Substitutions in a nanobody against the plasmid stabilization protein ParE

Target, ParE from Verrucomicrobiota: MKVLVTSDALGDLQQSYAFYERQEKGLGTYFRQCITKDLTDLQMTAGIHSAICGYLHVNSVKFNSIIYYRVEKHIAVVKAIVDGRIAPEKRDRILKRRI

Starting nanobody (VHH): QVQLVETGGGLVQPGGSLRLSCTASGYTFSDYWMNWVRQAPGKGLEWLSGIGPDGNIEYYVDSVKGRFTISRDNAKNTLYLQMNSLQPDDTAVYFCARDPDFVWSVDPLDYWGQGTQVTVSS

Predicted complex (target, then binder):
């Protein structure tokens, strides 16, 4: 299935990259590489994952991030990539704002 | 040895369409992420869109989403940008660029074409 990454989801990646790179030089680059693999895998698995708050979701293999997407016109549209440890209320606010 | 050549630019009226092509040589095109970047007169480089090696992952800045479509034909070593609903603010030199890794900025892009001029004017 084709994957479209929204500008909001790119913003999530930029924030996470900066966060990990600040912790350790090169960790942000590693995060980016791992998420790239997770998105590549999503091409094959899109549509089979569990739903929450109206979004399908899949956990990153190497990081605590959760990839939230919707299937729109046979395209997996990734709308958020957020840390899975955030409070459910904050997660729900993020997802509701990203139609 | 790596070469990227853009074609398809030109003069078009507001609301018009153009399709840019970028022909790649000197490397295994199908192994790399590819991007479109533009530079408007007197402005810096603006990253627009990117596409994964097999053409199945795409991303766009908001300003072109819904109007521009990135695509690639790996059998022809060619990257495309279909541009619809063009406005004067889209006037720029458009570059294709090779991406050694999934990036969304201009700095990590390692090889660039010479660019093709797009002018949107009445």
């Amino acid at each position: 299935m084709k994957v479209l990454v929204t500008s909001d989801a790119l913003g999530d990646l930029q924030q996470s990259y900066a966060f990990y790179e600040r912790q350790e030089k090169g960790l942000g680059t590693y995060f980016r590489q791992c998420i790239t693999k997770d998105l590549t895998d999503l091409q094959m698995t899109a549509g089979i994952h569990s739903a929450i708050c109206g979004y399908l979701h899949v956990n990153s293999v190497k990081f605590n991030s959760i990839i939230y997407y919707r299937v729109e016109k046979h395209i997996a549209v990734v709308k958020a990539i957020v840390d899975g440890r955030i409070a459910p209320e904050k997660r729900d606010r993020i997802l509701k704002r990203r139609i | 040895q790596v070469q990227l050549v853009e074609t398809g630019g030109g003069l078009v009226q507001p609301g018009g369409s153009l399709r840019l092509s970028c022909t790649a040589s000197g490397y295994t095109f199908s192994d790399y992420w590819m991007n479109w970047v533009r530079q408007a007169p007197g402005k810096g480089l603006e990253w627009l869109s990117g596409i994964g090696p097999d053409g199945n992952i795409e991303y766009y800045v908001d300003s072109v989403k819904g109007r521009f479509t990135i695509s690639r034909d790996n059998a022809k070593n060619t990257l495309y940008l279909q541009m619809n609903s063009l406005q004067p603010d889209d006037t720029a030199v458009y570059f294709c660029a090779r991406d050694p890794d999934f990036v969304w900025s201009v700095d990590p892009l390692d090889y660039w074409g010479q660019g093709t001029q797009v002018t949107v004017s009445s």

The site had two parts: a target strand comprising V3, L4 and V5, preceded by K2, and a helical surface that included target L10, L13, Q14, R32, T36, L39 and Q43. The nanobody's CDR2 lay along the strand, while its CDR3 met the helices. Residues are numbered sequentially along each chain, without an antibody numbering scheme. All structures and binding effects here came from computation, and none was measured. The starting nanobody served as the first running best.

1. All told, the variant with G55S and E58A was predicted to bind more weakly. In CDR2, binder E58 had formed a salt bridge with target K2 and backbone hydrogen bonds with target V3 and V5, whereas binder G55 only grazed K2. The variant could not be placed reliably on the target. Alanine cannot form the salt bridge and serine restricts the backbone more than glycine, so either substitution could have been responsible.

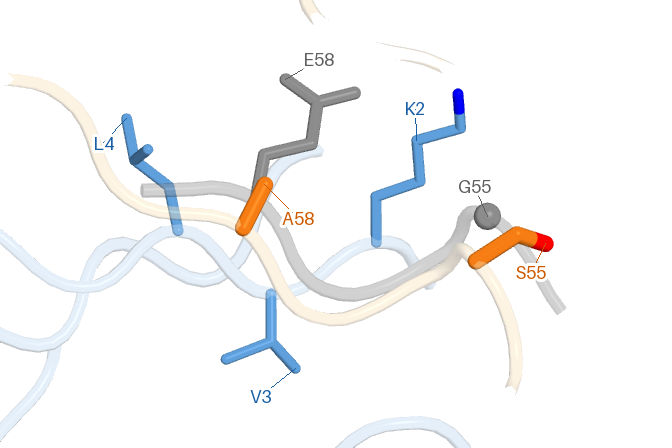
Binder substitutions E58A and G55S near target K2, V3 and L4, with old side chains in gray, new ones in orange and target residues in blue. Each close-up shows one of several predicted models, with close polar atoms joined by dashes; a bond that most other predictions lack is treated as absent in the text.

2. I57L appeared detrimental to predicted binding. This CDR2 isoleucine had nestled against target V3, L39 and Q43, where strand meets helix, and the leucine design had no dependable binding geometry. Because the two side chains are alike in size and hydrophobicity, the result suggested that the position of the branch mattered.

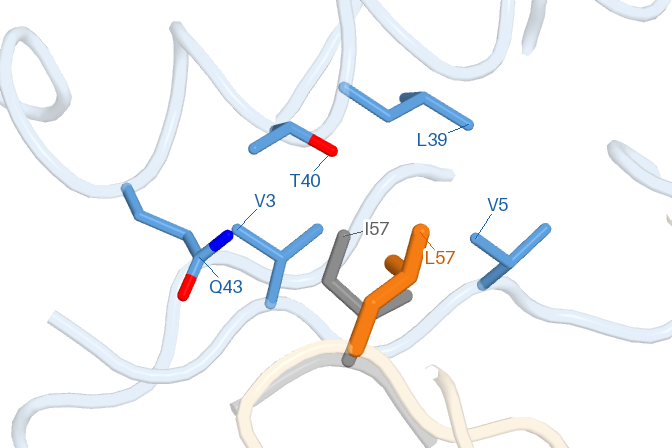
Binder I57L among target V3, V5, L39, T40 and Q43.

3. Once N56Q and D101S were in the sequence, computed affinity was lower. Binder N56 in CDR2 had made a backbone hydrogen bond with target V3 and touched target Q43, while binder D101 in CDR3 had formed a salt bridge with target R32. The new complex was too uncertain to interpret, and the effect of the longer amide could not be separated from that of the lost charge.

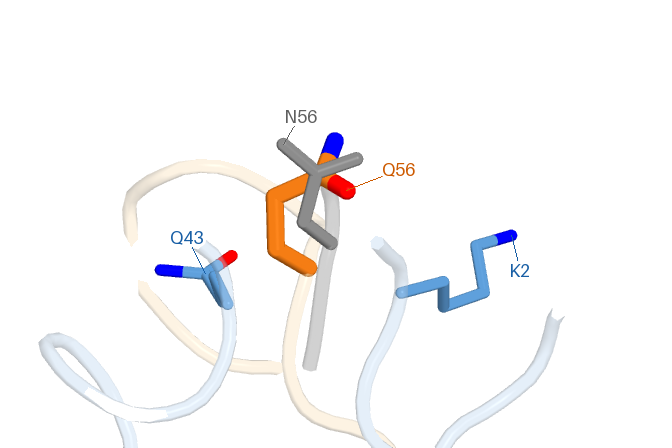
Binder N56Q beside target K2 and Q43.

4. I57R greatly weakened predicted binding. Arginine brought a long, charged side chain to the spot where isoleucine had met the nonpolar target residues V3 and L39, and no credible complex emerged. Crowding and the cost of burying a charge were both plausible causes.

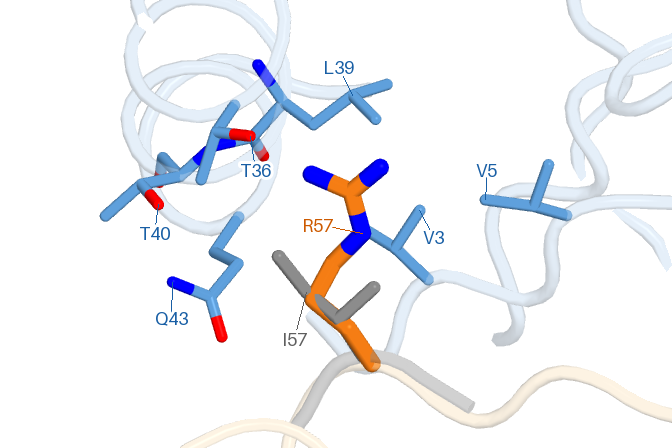
Binder I57R, overlaid on the earlier design's pose, near target V3, V5, L39 and Q43.

5. Engineered into the running best, W104F roughly preserved modelled binding. The CDR3 tryptophan had rested against target L13, Q14 and R32. Phenylalanine contacted target L10, L13 and Q14, with a backbone hydrogen bond to Q14, and binder V103 took up contact with target R32. The new contacts seemed to offset the smaller ring, but without a gain the substitution was not kept.

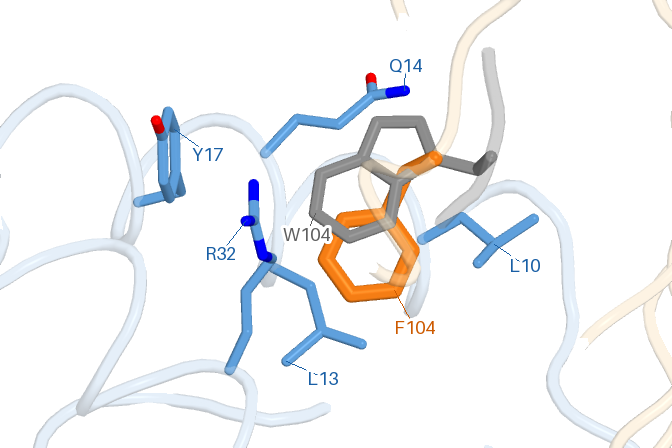
Binder W104F with target L10, L13, Q14, Y17 and R32.

6. The binder bearing D54R underperformed the running best in the predictions. Binder D54 in CDR2 had only brushed target Q43, and the arginine variant's placement was uncertain. The substitution reversed a charge, but the direct contacts did not explain the loss.

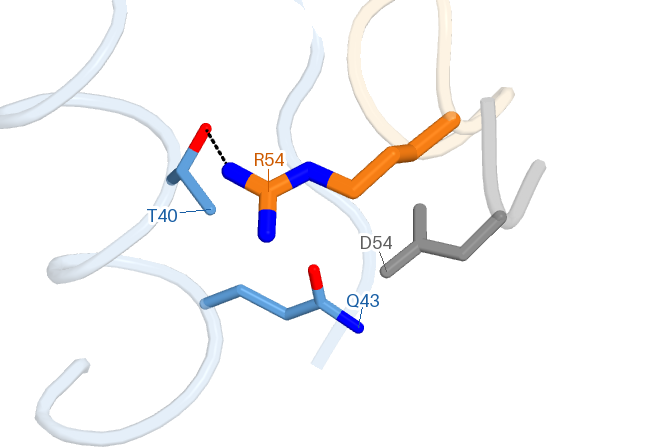
Binder D54R near target T40 and Q43.

7. All told, the W33P variant was expected to bind far more weakly. Binder W33 in CDR1 had leaned on target T36, and with proline there was no trustworthy bound arrangement. Proline removes both a broad aromatic surface and a backbone hydrogen bond donor, so it may have disturbed the nanobody's own structure as well as the contact.

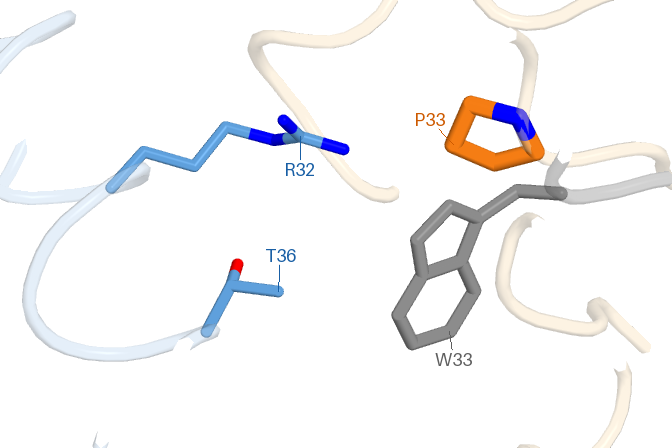
Binder W33P opposite target R32 and T36.

8. D54N appeared detrimental to computed binding. Asparagine is nearly the shape of aspartate, yet the complex again became uncertain, which the glancing contact with target Q43 could not account for. Both replacements of binder D54 removed a negative charge, so that charge may have supported the CDR2 turn or a longer-range attraction.

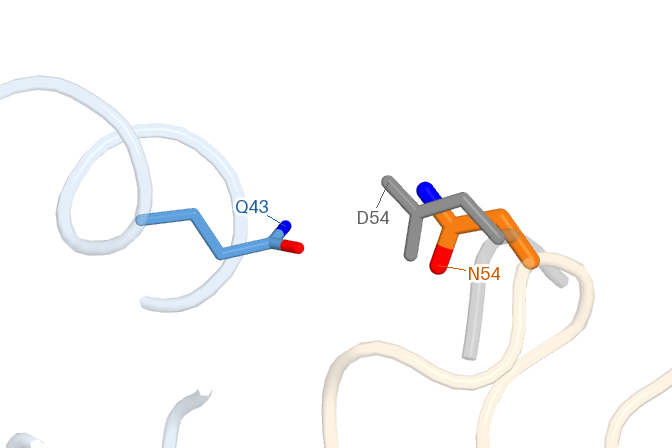
Binder D54N beside target Q43.

9. Once D101T was in the sequence, predicted affinity was much higher, and this design became the running best. The CDR3 residue gave up its salt bridge with target R32 and instead packed against target Q33 and T36. Its neighbor, binder F102, gained contacts with target V5 and L10 and a backbone hydrogen bond to target T36, although binder N56 lost contact with target Q43. A closer fit of CDR3 was apparently worth more than the salt bridge, a type of interaction that often contributes little when exposed to water.

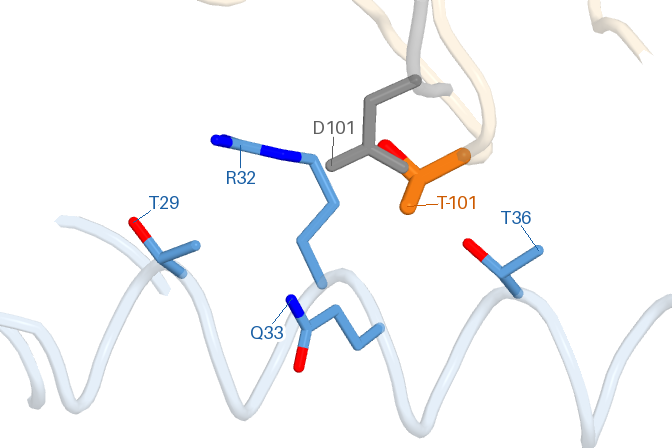
Binder D101T with target T29, R32, Q33 and T36.

10. F102I sharply weakened modelled binding relative to the D101T design. Binder F102 in CDR3 had reached target V5, L10, L13, T36 and L39, spanning the strand and the helices. The isoleucine variant found no convincing placement, probably because a shorter, branched side chain could not fill the hydrophobic space occupied by the ring.

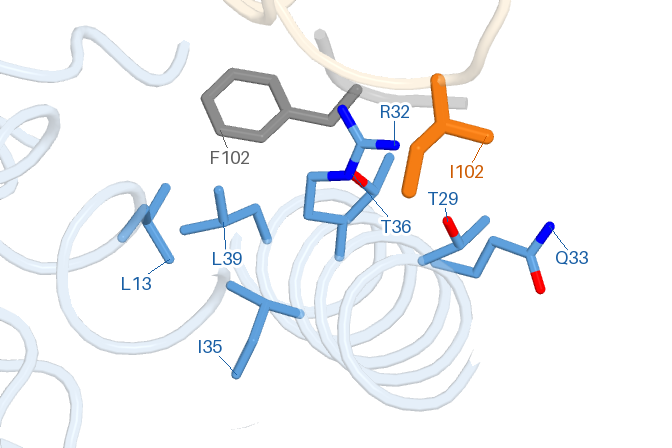
Binder F102I with target residues including L13, R32, T36 and L39.

11. Engineered into the running best, E58L and W104F together loosened predicted binding. Binder L58 kept the backbone hydrogen bonds to target V3 and V5 but lost the packing and salt bridge with target K2. Binder W104 had by now been contacting target L13, Q14, Y17 and R32, with a hydrogen bond to Q14, whereas phenylalanine touched only target L10 and L13. Binder T101 also lost target Q33 and T36, and binder F102 lost target V5. The earlier tolerance of W104F cast suspicion on E58L, but that test preceded D101T, so the cause remained open.

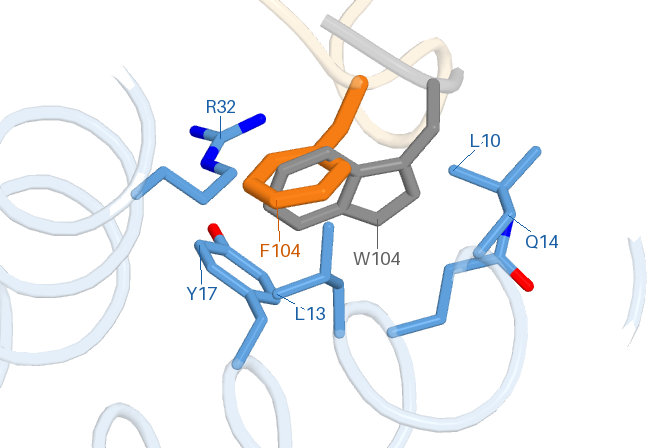
Binder W104F amid target L10, L13, Q14, Y17 and R32.

12. The binder bearing I57L and T101E fell far short of the running best in computed affinity. Binder I57 had contacted target V3, L39 and Q43, and binder T101 target Q33 and T36, but the new contacts could not be established. I57L had already been unfavorable alone, and glutamate returned a negative charge to position 101, so both may have contributed.

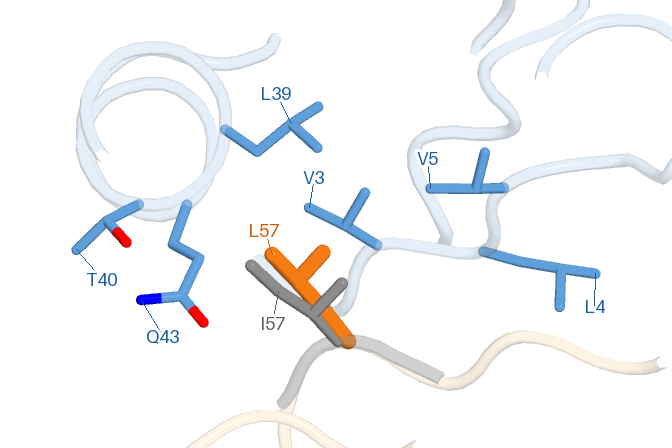
Binder I57L, superimposed on the earlier design's pose, near target V3, V5, L39 and Q43.

13. All told, the P108F variant was predicted to bind much more strongly, and the substitution joined D101T in the running best. The CDR3 proline had touched only target R32, while phenylalanine reached target Y17 as well. Target R32 also gained a salt bridge with binder D99 and a hydrogen bond with binder T101, and binder N56 recovered its contact with target Q43. Aromatic rings pack well against tyrosine and the flat end of arginine, so the ring may have helped hold R32 among its polar partners.

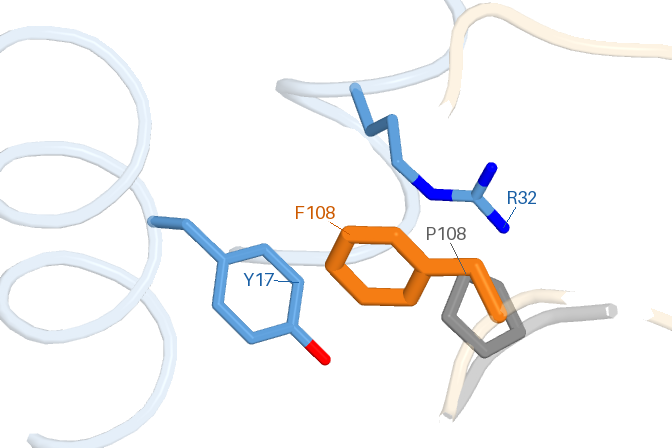
Binder P108F beside target Y17 and R32.

14. T101Y and V103A together appeared beneficial to modelled binding, and both were carried forward with P108F. Threonine had hydrogen-bonded to target R32 and packed against target Q33 and T36. Tyrosine lost the hydrogen bond but lay against all of these residues. Binder position 103, also in CDR3, only skimmed target R32 before and after. The contacts pointed to broader packing by tyrosine, although neither substitution was tested alone.

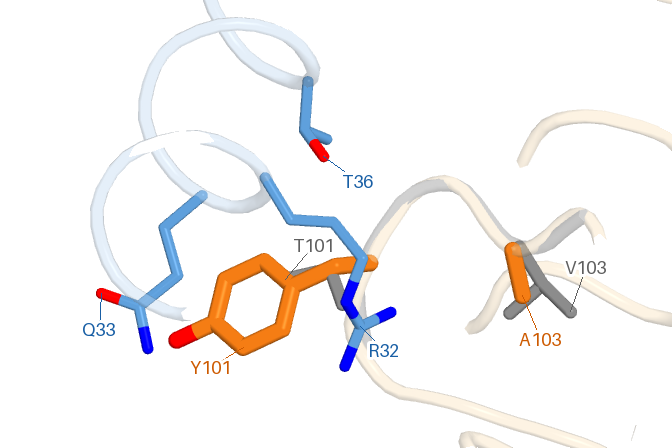
Binder T101Y and V103A with target R32, Q33 and T36.

15. Once Y59D was in the sequence, expected affinity was far lower. The CDR2 tyrosine had covered target V5 and L10, and the aspartate design yielded no reliable complex. A short, charged side chain was presumably a poor partner for this nonpolar patch.

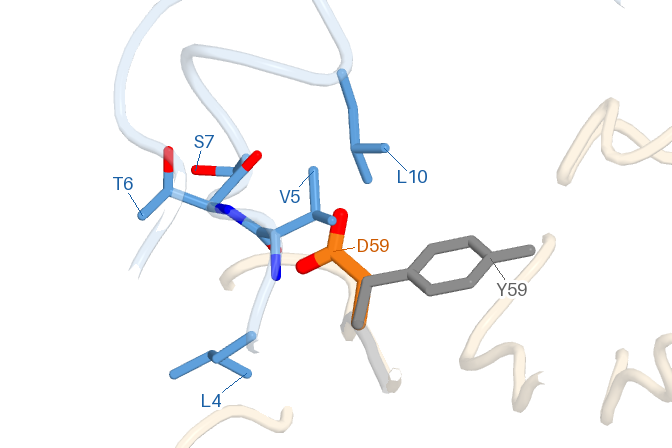
Binder Y59D, overlaid on the earlier design's pose, near target V5, S7 and L10.

16. Y59L weakened predicted binding. Leucine retained the tyrosine's contact with target L10 but no longer reached target V5. The loss was milder than with aspartate, suggesting that hydrophobicity met part of the need and the reach of the ring supplied more.

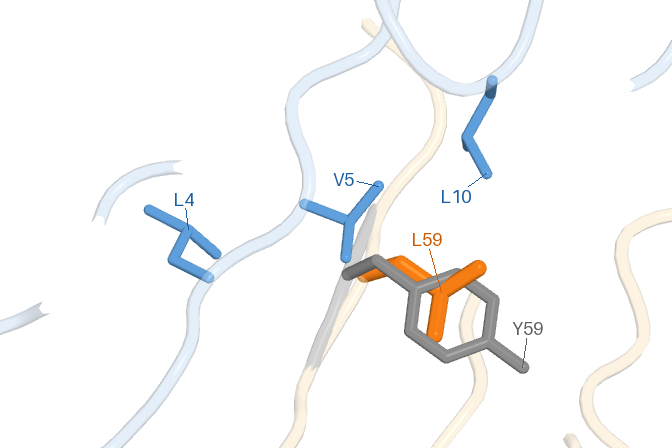
Binder Y59L with target L4, V5 and L10.

17. Engineered into the running best, I57Y greatly loosened computed binding. The design could not be positioned with confidence, and tyrosine was probably too bulky for the space isoleucine had filled among target V3, L39 and Q43. Together with the leucine and arginine results, this implied a strict shape requirement.

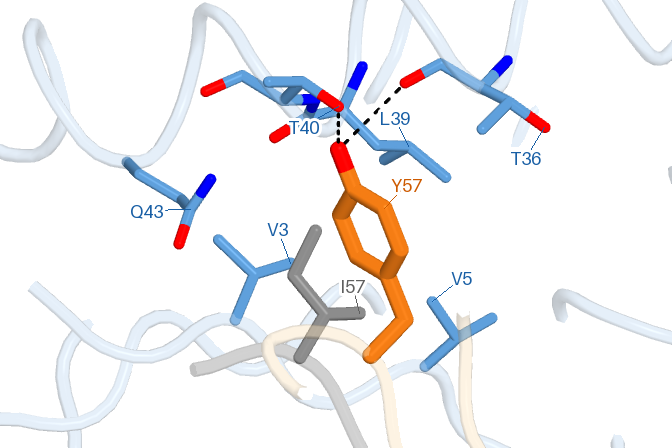
Binder I57Y among target V3, V5, T36, L39, T40 and Q43.

18. The binder bearing I57N and W104Y was predicted to underperform the running best by a wide margin. Asparagine put a polar group where isoleucine had met target V3 and L39, and tyrosine replaced the larger ring that had contacted target L13, Q14, Y17 and R32. The sensitivity of binder position 57 made I57N a likely contributor, but without a dependable structure or separate tests the loss could not be apportioned.

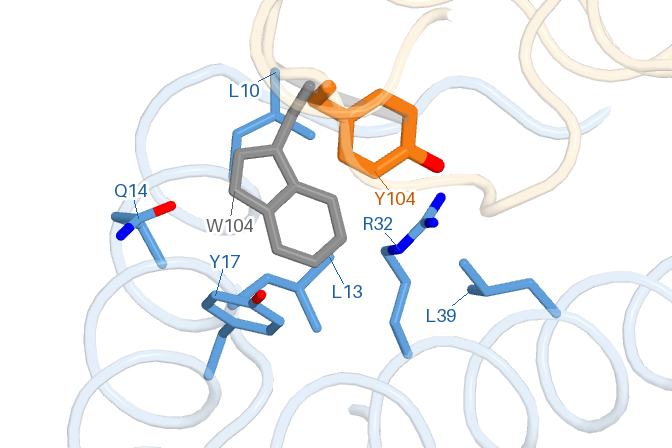
Binder W104Y, superimposed on the earlier design's pose, near target L13, Q14, Y17 and R32.

Design 14 was the best overall. It differed from the start by D101Y, V103A and P108F, its predicted binding was far stronger, and its interface was modelled with confidence.

Final nanobody: QVQLVETGGGLVQPGGSLRLSCTASGYTFSDYWMNWVRQAPGKGLEWLSGIGPDGNIEYYVDSVKGRFTISRDNAKNTLYLQMNSLQPDDTAVYFCARDPYFAWSVDFLDYWGQGTQVTVSS

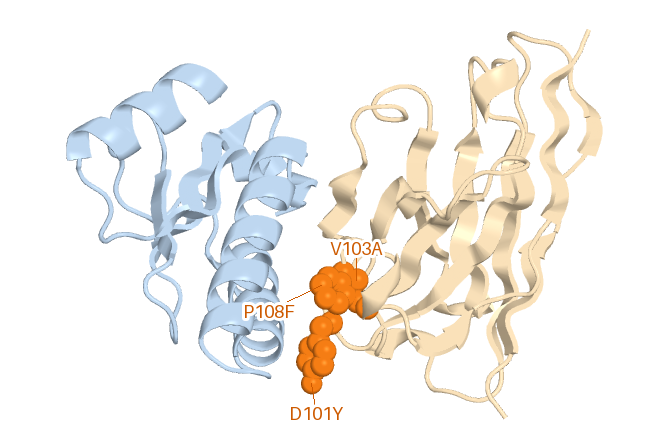
The whole final complex, with the target in pale blue, the binder in pale orange and the side chains that differ from the start as orange spheres.

Along the target strand, the predictions favored backbone pairing of binder N56 with target V3 and of binder E58 with target V3 and V5, with the glutamate also meeting target K2. They favored isoleucine specifically at binder position 57, against target V3 and L39, and an aromatic ring at binder position 59, over target V5 and L10.

On the helices, the predictions favored aromatic side chains: binder W33 on target T36, binder F102 in the central hydrophobic patch, and binder F108 against target Y17 and R32, with binder D99 pairing with that arginine. Binder position 104 suited tryptophan, although phenylalanine was tolerated in the starting design. Binder position 101 did best with an uncharged residue able to pack against target Q33 and T36, either threonine or, alongside V103A, tyrosine.

The predictions disfavored reshaping binder I57, removing the rings at binder positions 33, 59 or 102, and placing an acidic residue at binder positions 59 or 101. They also disfavored replacing binder D54, even though it scarcely met the target.